Interviewer: The target is the toxin CcdB: MARYDFYRNADGNGYLLDVQSDLLEGLNTRVVIPLMPPQIAPVPGRRLNPTFAIDGKDHVMVTQFISAFTASELSDAEGNLSKHHDDIVAALDMLFQGF

The starting nanobody is: QVQLVESGGGLVQAGGSLRLSCAASGRTFSSKLMGWYRQAPGKQRELVAAILIDGDLFYGDFVKGRFTISRGNAKNTVYLQMNSLSVEDTAVYYCAAFYMSSSASSKGRLSFTLYWGQGTQVTVSS

The predicted pose of the binder on its target:
């Protein structure tokens, strides 16, 4: 598992995005954010909640739902969003720093 | 398990009002979102109004100040007051609650789940 890996949501549509630094790979926990279909996602702010295409369908990063789970709760990664690094970091900066 | 039971739907003339209620049982205090979604014929289900875990309220853009979401005293009930209804508001309205967890039903895998009530029909006649 690596930073920006995403995992299929076990209970339906959507994904879970790993946003934890690779320097913290040794921890038993991972920090994840849900990637939700746009029609059902709460989107309070454009910068806080960027949209990414996965398999041709848009998904909203619902950054305010950030949560920590044990690494064993994650399955095999479906892909990686490192190409969206700048947008992901901007969303995390908005959550934690407000700018 | 989470169970959600809606009430208050029905037929109303344009310009009228309805109040929807949703009673939740189970894990409502740990939900990250509780609120209302709707699905009109031929359209995808969309967020109408929500109360987030921190107490913040969200409304879909189409609401335009006409609807108000609130929580009951016991915090296991949410209400949707719908005013100034128009034909475009005709839809099935679903109470929903959002959780992130792993469980036996997910075989110990992390998931997020949007639990749904059975839905209540709102029909606005012109």
């Amino acid at each position: 598992m690596a930073r920006y890996d995403f995992y299929r949501n076990a209970d339906g549509n959507g994904y879970l995005l790993d946003v934890q630094s690779d320097l913290l790979e040794g921890l038993n926990t991972r920090v994840v954010i849900p990637l939700m279909p746009p029609q059902i996602a709460p989107v309070p702010g454009r910068r806080l909640n960027p949209t990414f295409a996965i398999d041709g369908k848009d998904h909203v990063m619902v950054t305010q739902f950030i949560s920590a789970f044990t690494a064993s709760e994650l399955s095999d990664a479906e892909g990686n969003l490192s190409k969206h690094h700048d947008d992901i970091v901007a969303a995390l900066d908005m959550l934690f720093q407000g700018f | 398990q989470v169970q959600l039971v809606e009430s208050g739907g029905g037929l109303v003339q344009a310009g009228g009002s309805l109040r929807l209620s949703c009673a939740a049982s189970g894990r409502t205090f740990s939900s990250k979102l509780m609120g209302w979604y709707r699905q009109a014929p031929g359209k995808q289900r969309e967020l109408v109004a929500a109360i987030l875990i921190d107490g913040d309220l969200f409304y879909g853009d189409f609401v335009k100040g006409r609807f108000t979401i609130s929580r009951g005293n016991a915090k296991n009930t949410v209400y949707l007051q719908m005013n100034s209804l128009s034909v475009e508001d005709t839809a099935v309205y679903y109470c929903a609650a959002f959780y992130m967890s792993s469980s036996a039903s997910s075989k110990g895998r992390l998931s997020f789940t949007l639990y749904w009530g059975q839905g209540t029909q709102v029909t606005v006649s012109s």

Designer: Every structure here, and every gain, loss or tie, is computed rather than measured.

Interviewer: Numbering each chain sequentially, what about leucine in place of the binder's Lys32 and tyrosine in place of its Met100?

Designer: Lys32, in CDR1, touches target Phe65 and hydrogen-bonds to Ser67; Met100, in CDR3, meets target Pro34 and Phe69. Predicted binding is weaker. Tyrosine bonds to Phe65's backbone, but leucine cannot keep the Ser67 bond, which may contribute.

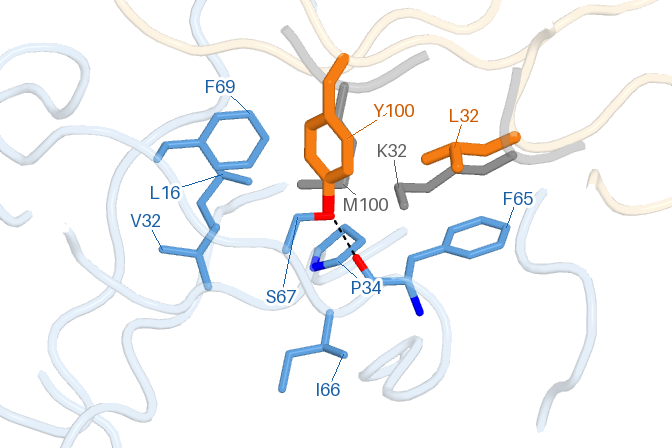
Tyrosine in place of Met100 and leucine in place of Lys32 near target Phe65 and Ser67, with old side chains gray, new orange and target blue. These views use one predicted model apiece and draw its polar contacts as dashes; the text counts only contacts that most of the models share.

Interviewer: And in CDR3, asparagine in place of Ser102, threonine in place of Phe112 and isoleucine in place of Leu114?

Designer: Ser102 bonds to target Glu73, Phe112 nestles against Leu16, Pro34 and Met36, and Leu114 meets Ile40. This trial comes out far behind in the prediction. No reliable pose emerges; losing the ring from that hydrophobic patch is a plausible cause.

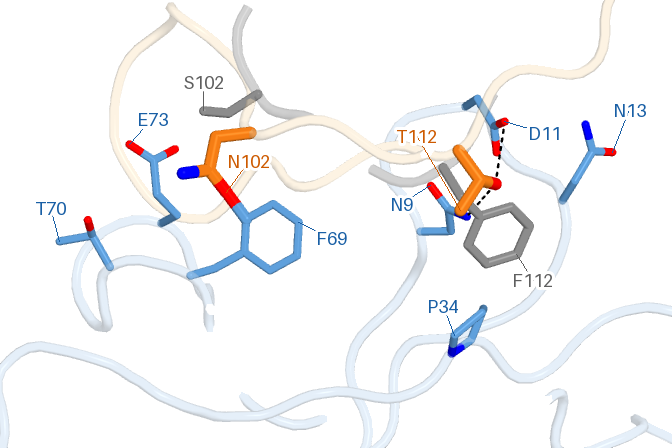
Threonine in place of Phe112 and asparagine in place of Ser102, with target Pro34 and Glu73.

Interviewer: Aspartate in place of Ser101, alanine in place of Gly108 and arginine in place of Leu110?

Designer: The first two graze target Phe69 and Glu73 respectively; Leu110 lies against Leu16, Phe69, Glu73 and Leu74. The modelled interface deteriorates. Arginine finds new backbone partners, but the binder's Lys32, Gln44 and Ser102 lose hydrogen bonds. Its charge may suit this largely hydrophobic site poorly.

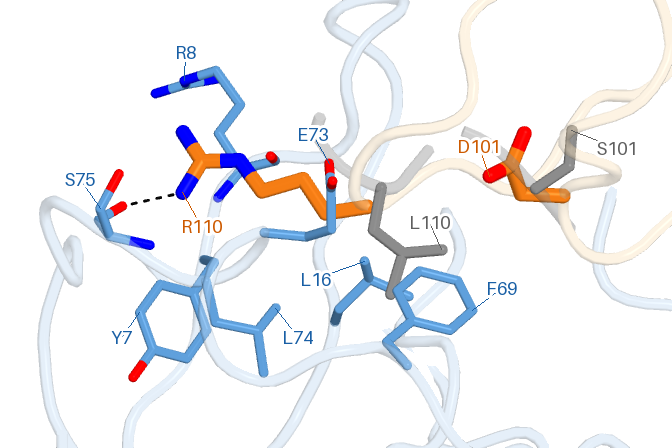
Arginine in place of Leu110 and aspartate in place of Ser101, with target Leu16 and Phe69.

Interviewer: What about phenylalanine in place of Leu33 and glycine in place of Ser101?

Designer: Leu33, in CDR1, contacts target Pro42 and Phe65, while Ser101 brushes Phe69. Predicted binding is stronger, making this the baseline for further swaps. Both keep their partners, and binder Leu110 reaches target Val32. The ring may fill space better, or glycine may relax the loop.

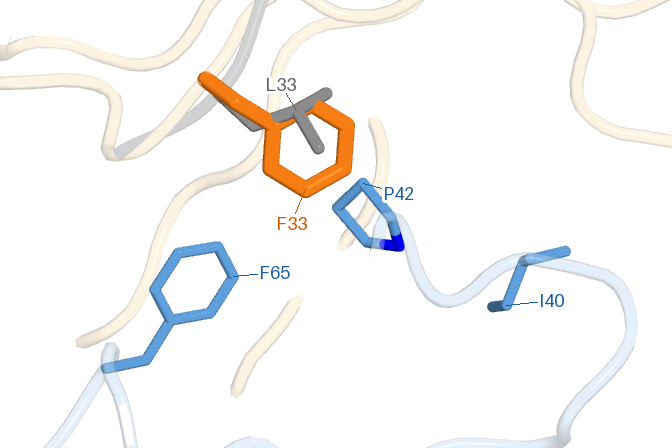
Phenylalanine in place of Leu33, with target Pro42 and Phe65.

Interviewer: Threonine in place of Lys32 and tyrosine in place of Gly101?

Designer: Lys32 holds target Phe65 and Ser67; Gly101 skims Phe69. The modelled interaction gets much weaker. Threonine hardly reaches the target, tyrosine bonds to target Asp11, and the binder's Leu47 and Phe58 leave target Pro42, suggesting a costly trade of packing for polar contacts.

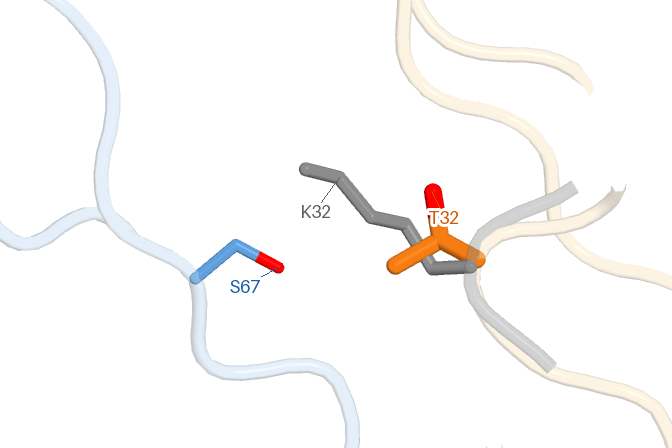
Threonine in place of Lys32 near target Ser67, with the old binder overlaid on the new pose.

Interviewer: Methionine in place of Phe98 and alanine in place of Ser111?

Designer: In CDR3, Phe98 contacts target Met36 and Phe65; Ser111 touches Ala10 and bonds to Asp11. The modelled interface improves, and both swaps stay. That bond goes, but the packing partners remain and binder Leu52 gains target Pro42. Flexible methionine perhaps lets the surfaces settle closer.

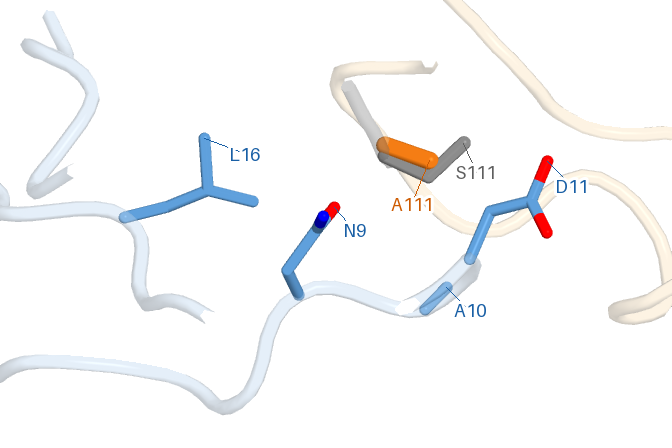
Alanine in place of Ser111, with target Ala10 and Asp11.

Interviewer: How about tyrosine in place of Met100 with arginine in place of Leu110?

Designer: Both old residues touch target Phe69, Met100 also meeting Pro34, and Leu110 meeting Leu16 and Leu74. The pair is predicted to impair binding. Arginine forms a salt bridge with target Glu73, apparently too little to repay lost packing on Pro34, Leu16 and Leu74.

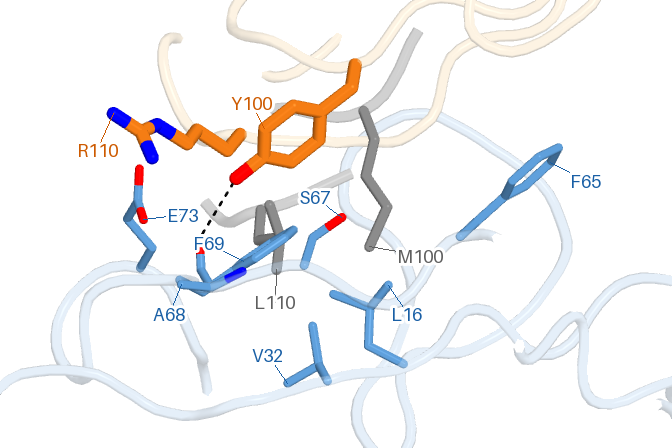
Arginine in place of Leu110 and tyrosine in place of Met100, with target Phe69 and Glu73.

Interviewer: Those two again, plus lysine in place of Ser105?

Designer: Ser105, in CDR3, only brushes target Asp11. Predicted binding is weaker than the baseline's. Lysine makes a salt bridge there, but the same hydrophobic contacts disappear, probably outweighing it.

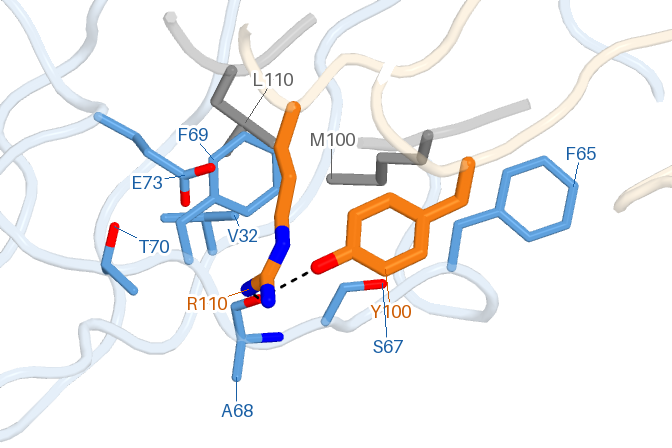
Arginine in place of Leu110 and tyrosine in place of Met100, with target Ala68 and Glu73.

Interviewer: Lysine in place of both Ser105 and Arg109?

Designer: Ser105 grazes target Asp11, and Arg109 rests on Ser75. The prediction is essentially level, so the baseline stands. Lys105 pairs with Asp11 and Lys109 bonds to target Ser72's backbone. Such polar contacts may only repay the cost of shedding water.

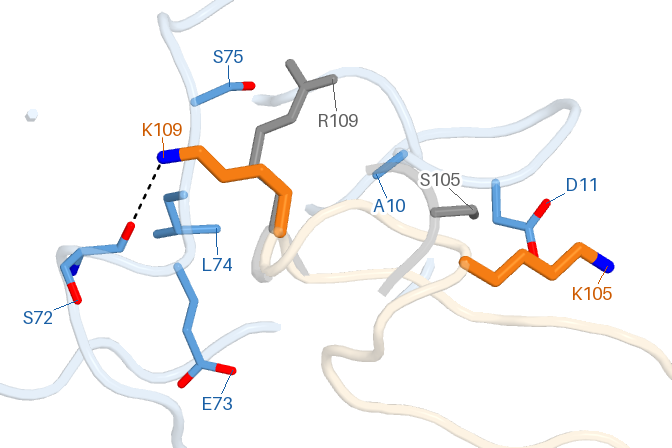
Lysine in place of Arg109 and Ser105, with target Asp11 and Ser72.

Interviewer: Methionine in place of Phe33, arginine in place of Met100 and aspartate in place of Ser106?

Designer: Phe33 covers target Pro42 and Phe65, Met100 covers Pro34 and Phe69, and Ser106 skims Ala10. Predicted binding is far weaker. There is no trustworthy pose to inspect, though charge at Met100's hydrophobic site is a reasonable suspect.

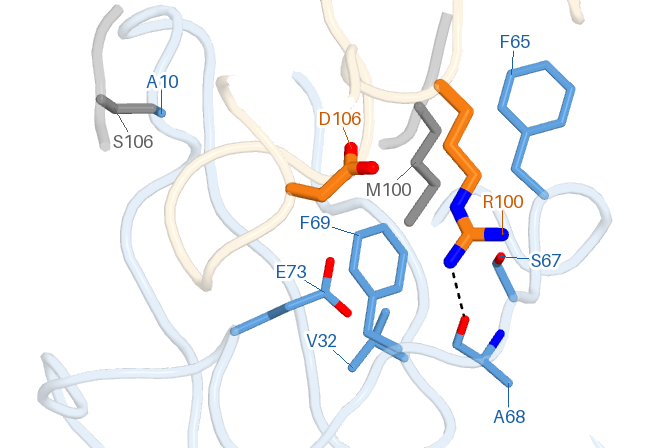
Arginine in place of Met100 and aspartate in place of Ser106, with target Ala10 and Phe69.

Interviewer: Valine in place of Lys32, isoleucine in place of Gly101 and tyrosine in place of Ser106?

Designer: Lys32 engages target Phe65 and Ser67; the others scarcely reach Phe69 and Ala10. The modelled interface deteriorates sharply. Valine keeps only Phe65, tyrosine finds no lasting partner, and binder Leu110 loses its backbone bond to target Glu73. Bulk replacing glycine may distort CDR3.

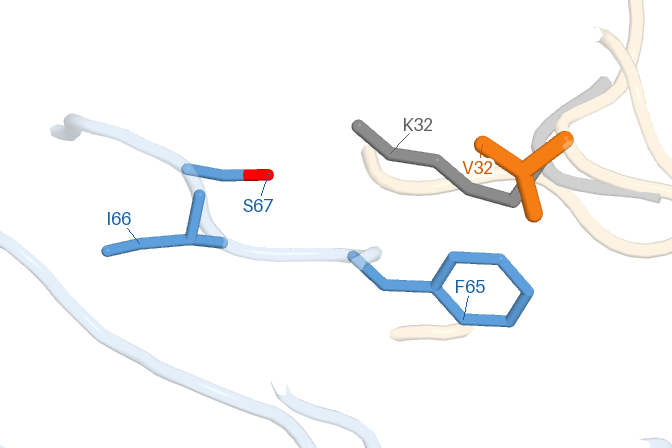
Valine in place of Lys32, with target Phe65 and Ser67.

Interviewer: Tyrosine in place of Met100, glutamate in place of Ala104 and lysine in place of Arg109?

Designer: Met100 touches target Pro34 and Phe69, Ala104 has no stable partner, and Arg109 meets Ser75. This comes out ahead in the prediction and becomes the baseline. Tyrosine keeps both contacts, adds Phe65 and bonds to target Val32's backbone. Glu104 stays free, while Lys109 bonds to target Ser72. Tyrosine may fit better with the binder's Lys32 and Leu110 intact, though its contribution isn't isolated.

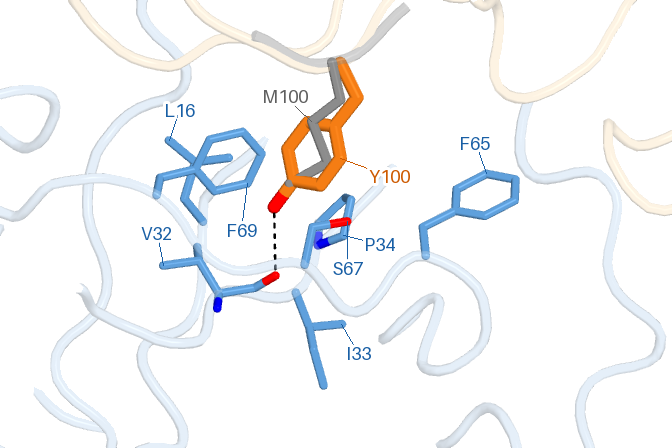
Tyrosine in place of Met100, with target Val32, Pro34 and Phe69.

Interviewer: Leucine in place of Lys32 with arginine in place of Leu110?

Designer: Lys32 now touches only target Phe65; Leu110 contacts target Leu16, Val32, Phe69, Glu73 and Leu74. The modelled interaction gets much weaker. Leucine keeps Phe65, but arginine pairs with Glu73 and abandons Leu16, Val32 and Leu74. Binder Tyr100 loses Val32 and Pro34, suggesting the disruption spreads.

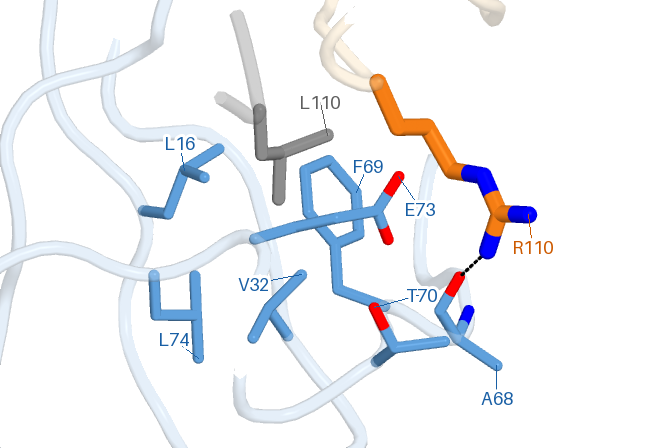
Arginine in place of Leu110, with target Leu16, Val32 and Glu73.

Interviewer: Phenylalanine in place of Tyr100 and glycine in place of Phe112?

Designer: Tyr100 bonds to target Val32; Phe112 spans Leu16 and Pro34 through Met36. These swaps are predicted to impair binding severely. The pose shifts, phenylalanine makes no steady contact, and glycine retains only a backbone bond to target Asn9. An anchor has probably gone.

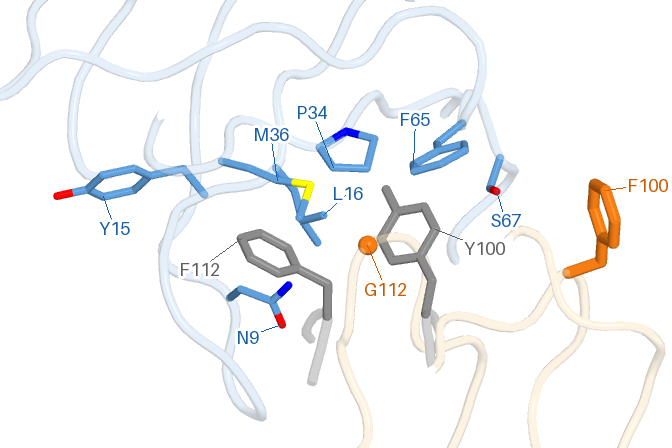
Glycine in place of Phe112 and phenylalanine in place of Tyr100, with target Leu16 and Pro34.

Interviewer: Leucine in place of Lys32, lysine in place of Ser105 and arginine in place of Leu110?

Designer: Lys32 meets target Phe65, Ser105 is unengaged, and Leu110 occupies the Leu16 patch. Predicted binding is weaker. Leucine retains Phe65 and lysine grazes target Ala10 and Asp11, while arginine again favors Glu73, apparently unsettling binder Tyr100.

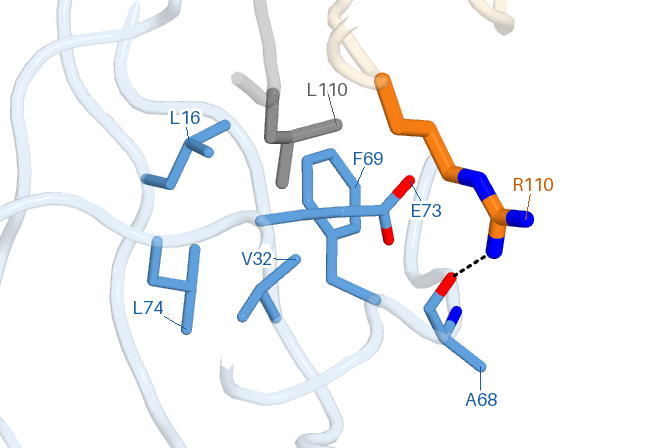
Arginine in place of Leu110, with target Phe69 and Glu73.

Interviewer: And just lysine in place of Ser105 with arginine in place of Leu110?

Designer: Ser105 starts unengaged, Leu110 in its hydrophobic patch. This comes out behind in the prediction. Binder Tyr100 loses target Val32 and Pro34 even with Lys32 retained, pointing to arginine as the likely cause.

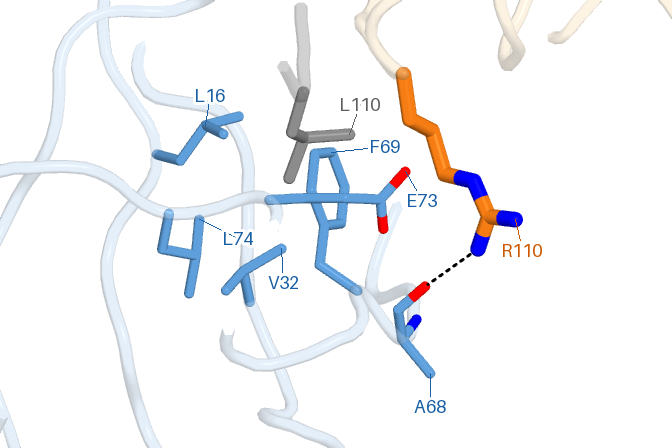
Arginine in place of Leu110, with target Val32 and Ala68.

Interviewer: That pair plus phenylalanine in place of Ile53?

Designer: Ile53, in CDR2, has no consistent target contact. The modelled interface deteriorates relative to the baseline. The new ring reaches target Phe65 but seemingly cannot offset the same rearrangement around arginine.

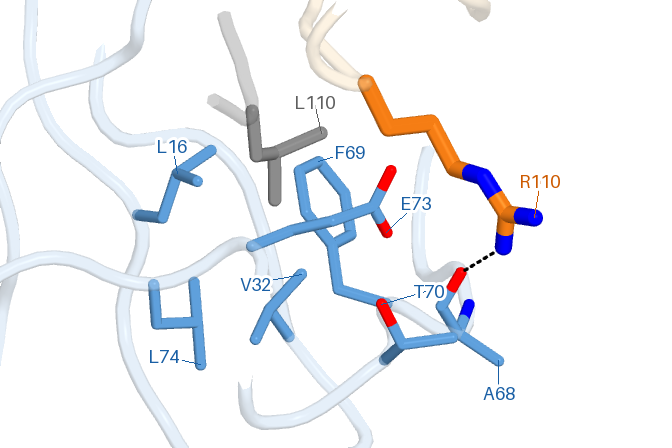
Arginine in place of Leu110, with target Leu16 and Leu74.

Interviewer: Leucine in place of Phe58 and aspartate in place of Ser102?

Designer: Phe58, in CDR2, rests on target Pro42 and Val43; Ser102 bonds to Glu73. The modelled interaction gets weaker. Leucine keeps both partners, but binder Leu47 loses Pro42, and aspartate leaves Glu73, plausibly through charge repulsion.

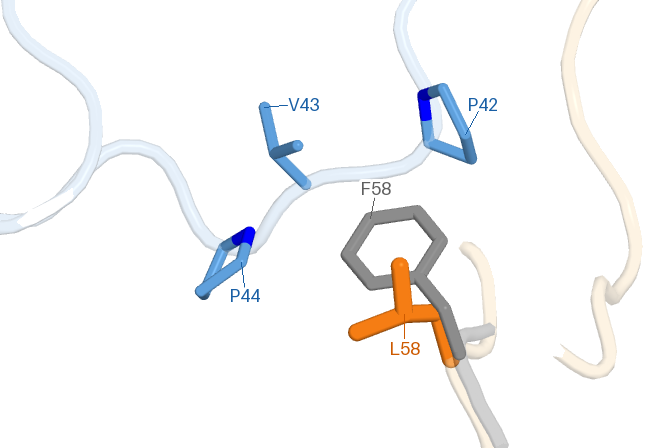
Leucine in place of Phe58, with target Pro42 and Val43.

Interviewer: Which design is best overall?

Designer: The one carrying Phe33, Met98, Tyr100, Gly101, Glu104, Lys109 and Ala111, with a confidently modelled interface and far stronger predicted binding than the start: QVQLVESGGGLVQAGGSLRLSCAASGRTFSSKFMGWYRQAPGKQRELVAAILIDGDLFYGDFVKGRFTISRGNAKNTVYLQMNSLSVEDTAVYYCAAMYYGSSESSKGKLAFTLYWGQGTQVTVSS

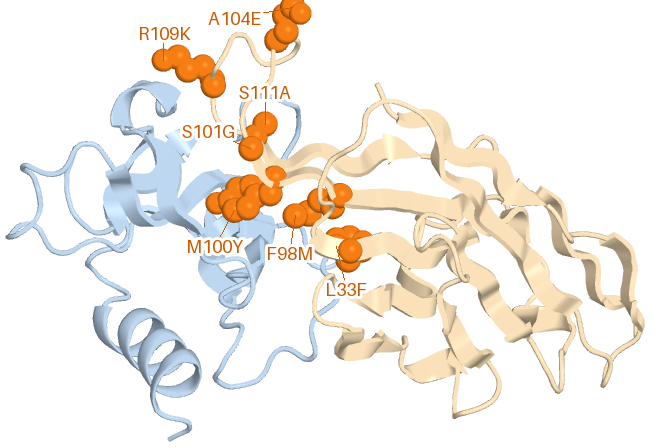
The final complex, target pale blue and binder pale orange, with changed side chains as orange spheres.

Interviewer: What does this target want from a binder?

Designer: The predictions favor a hydrophobic CDR3 core: Leu110 against target Leu16 and Phe69, Phe112 across Pro34 and Met36, and Tyr100 bonding to target Val32's backbone. The binder's nonpolar Phe33, Leu52, Phe58 and Met98 together cover target Pro42 and Phe65, while small, neutral Ser102 suits target Glu73.

They disfavor arginine at binder position 110, even with a salt bridge. Designs that shrink Phe112, replace Lys32, enlarge Gly101 or put charge at 100 or 102 also fall behind, though always alongside other swaps. Preserving hydrophobic packing appears to matter more than adding charge pairs.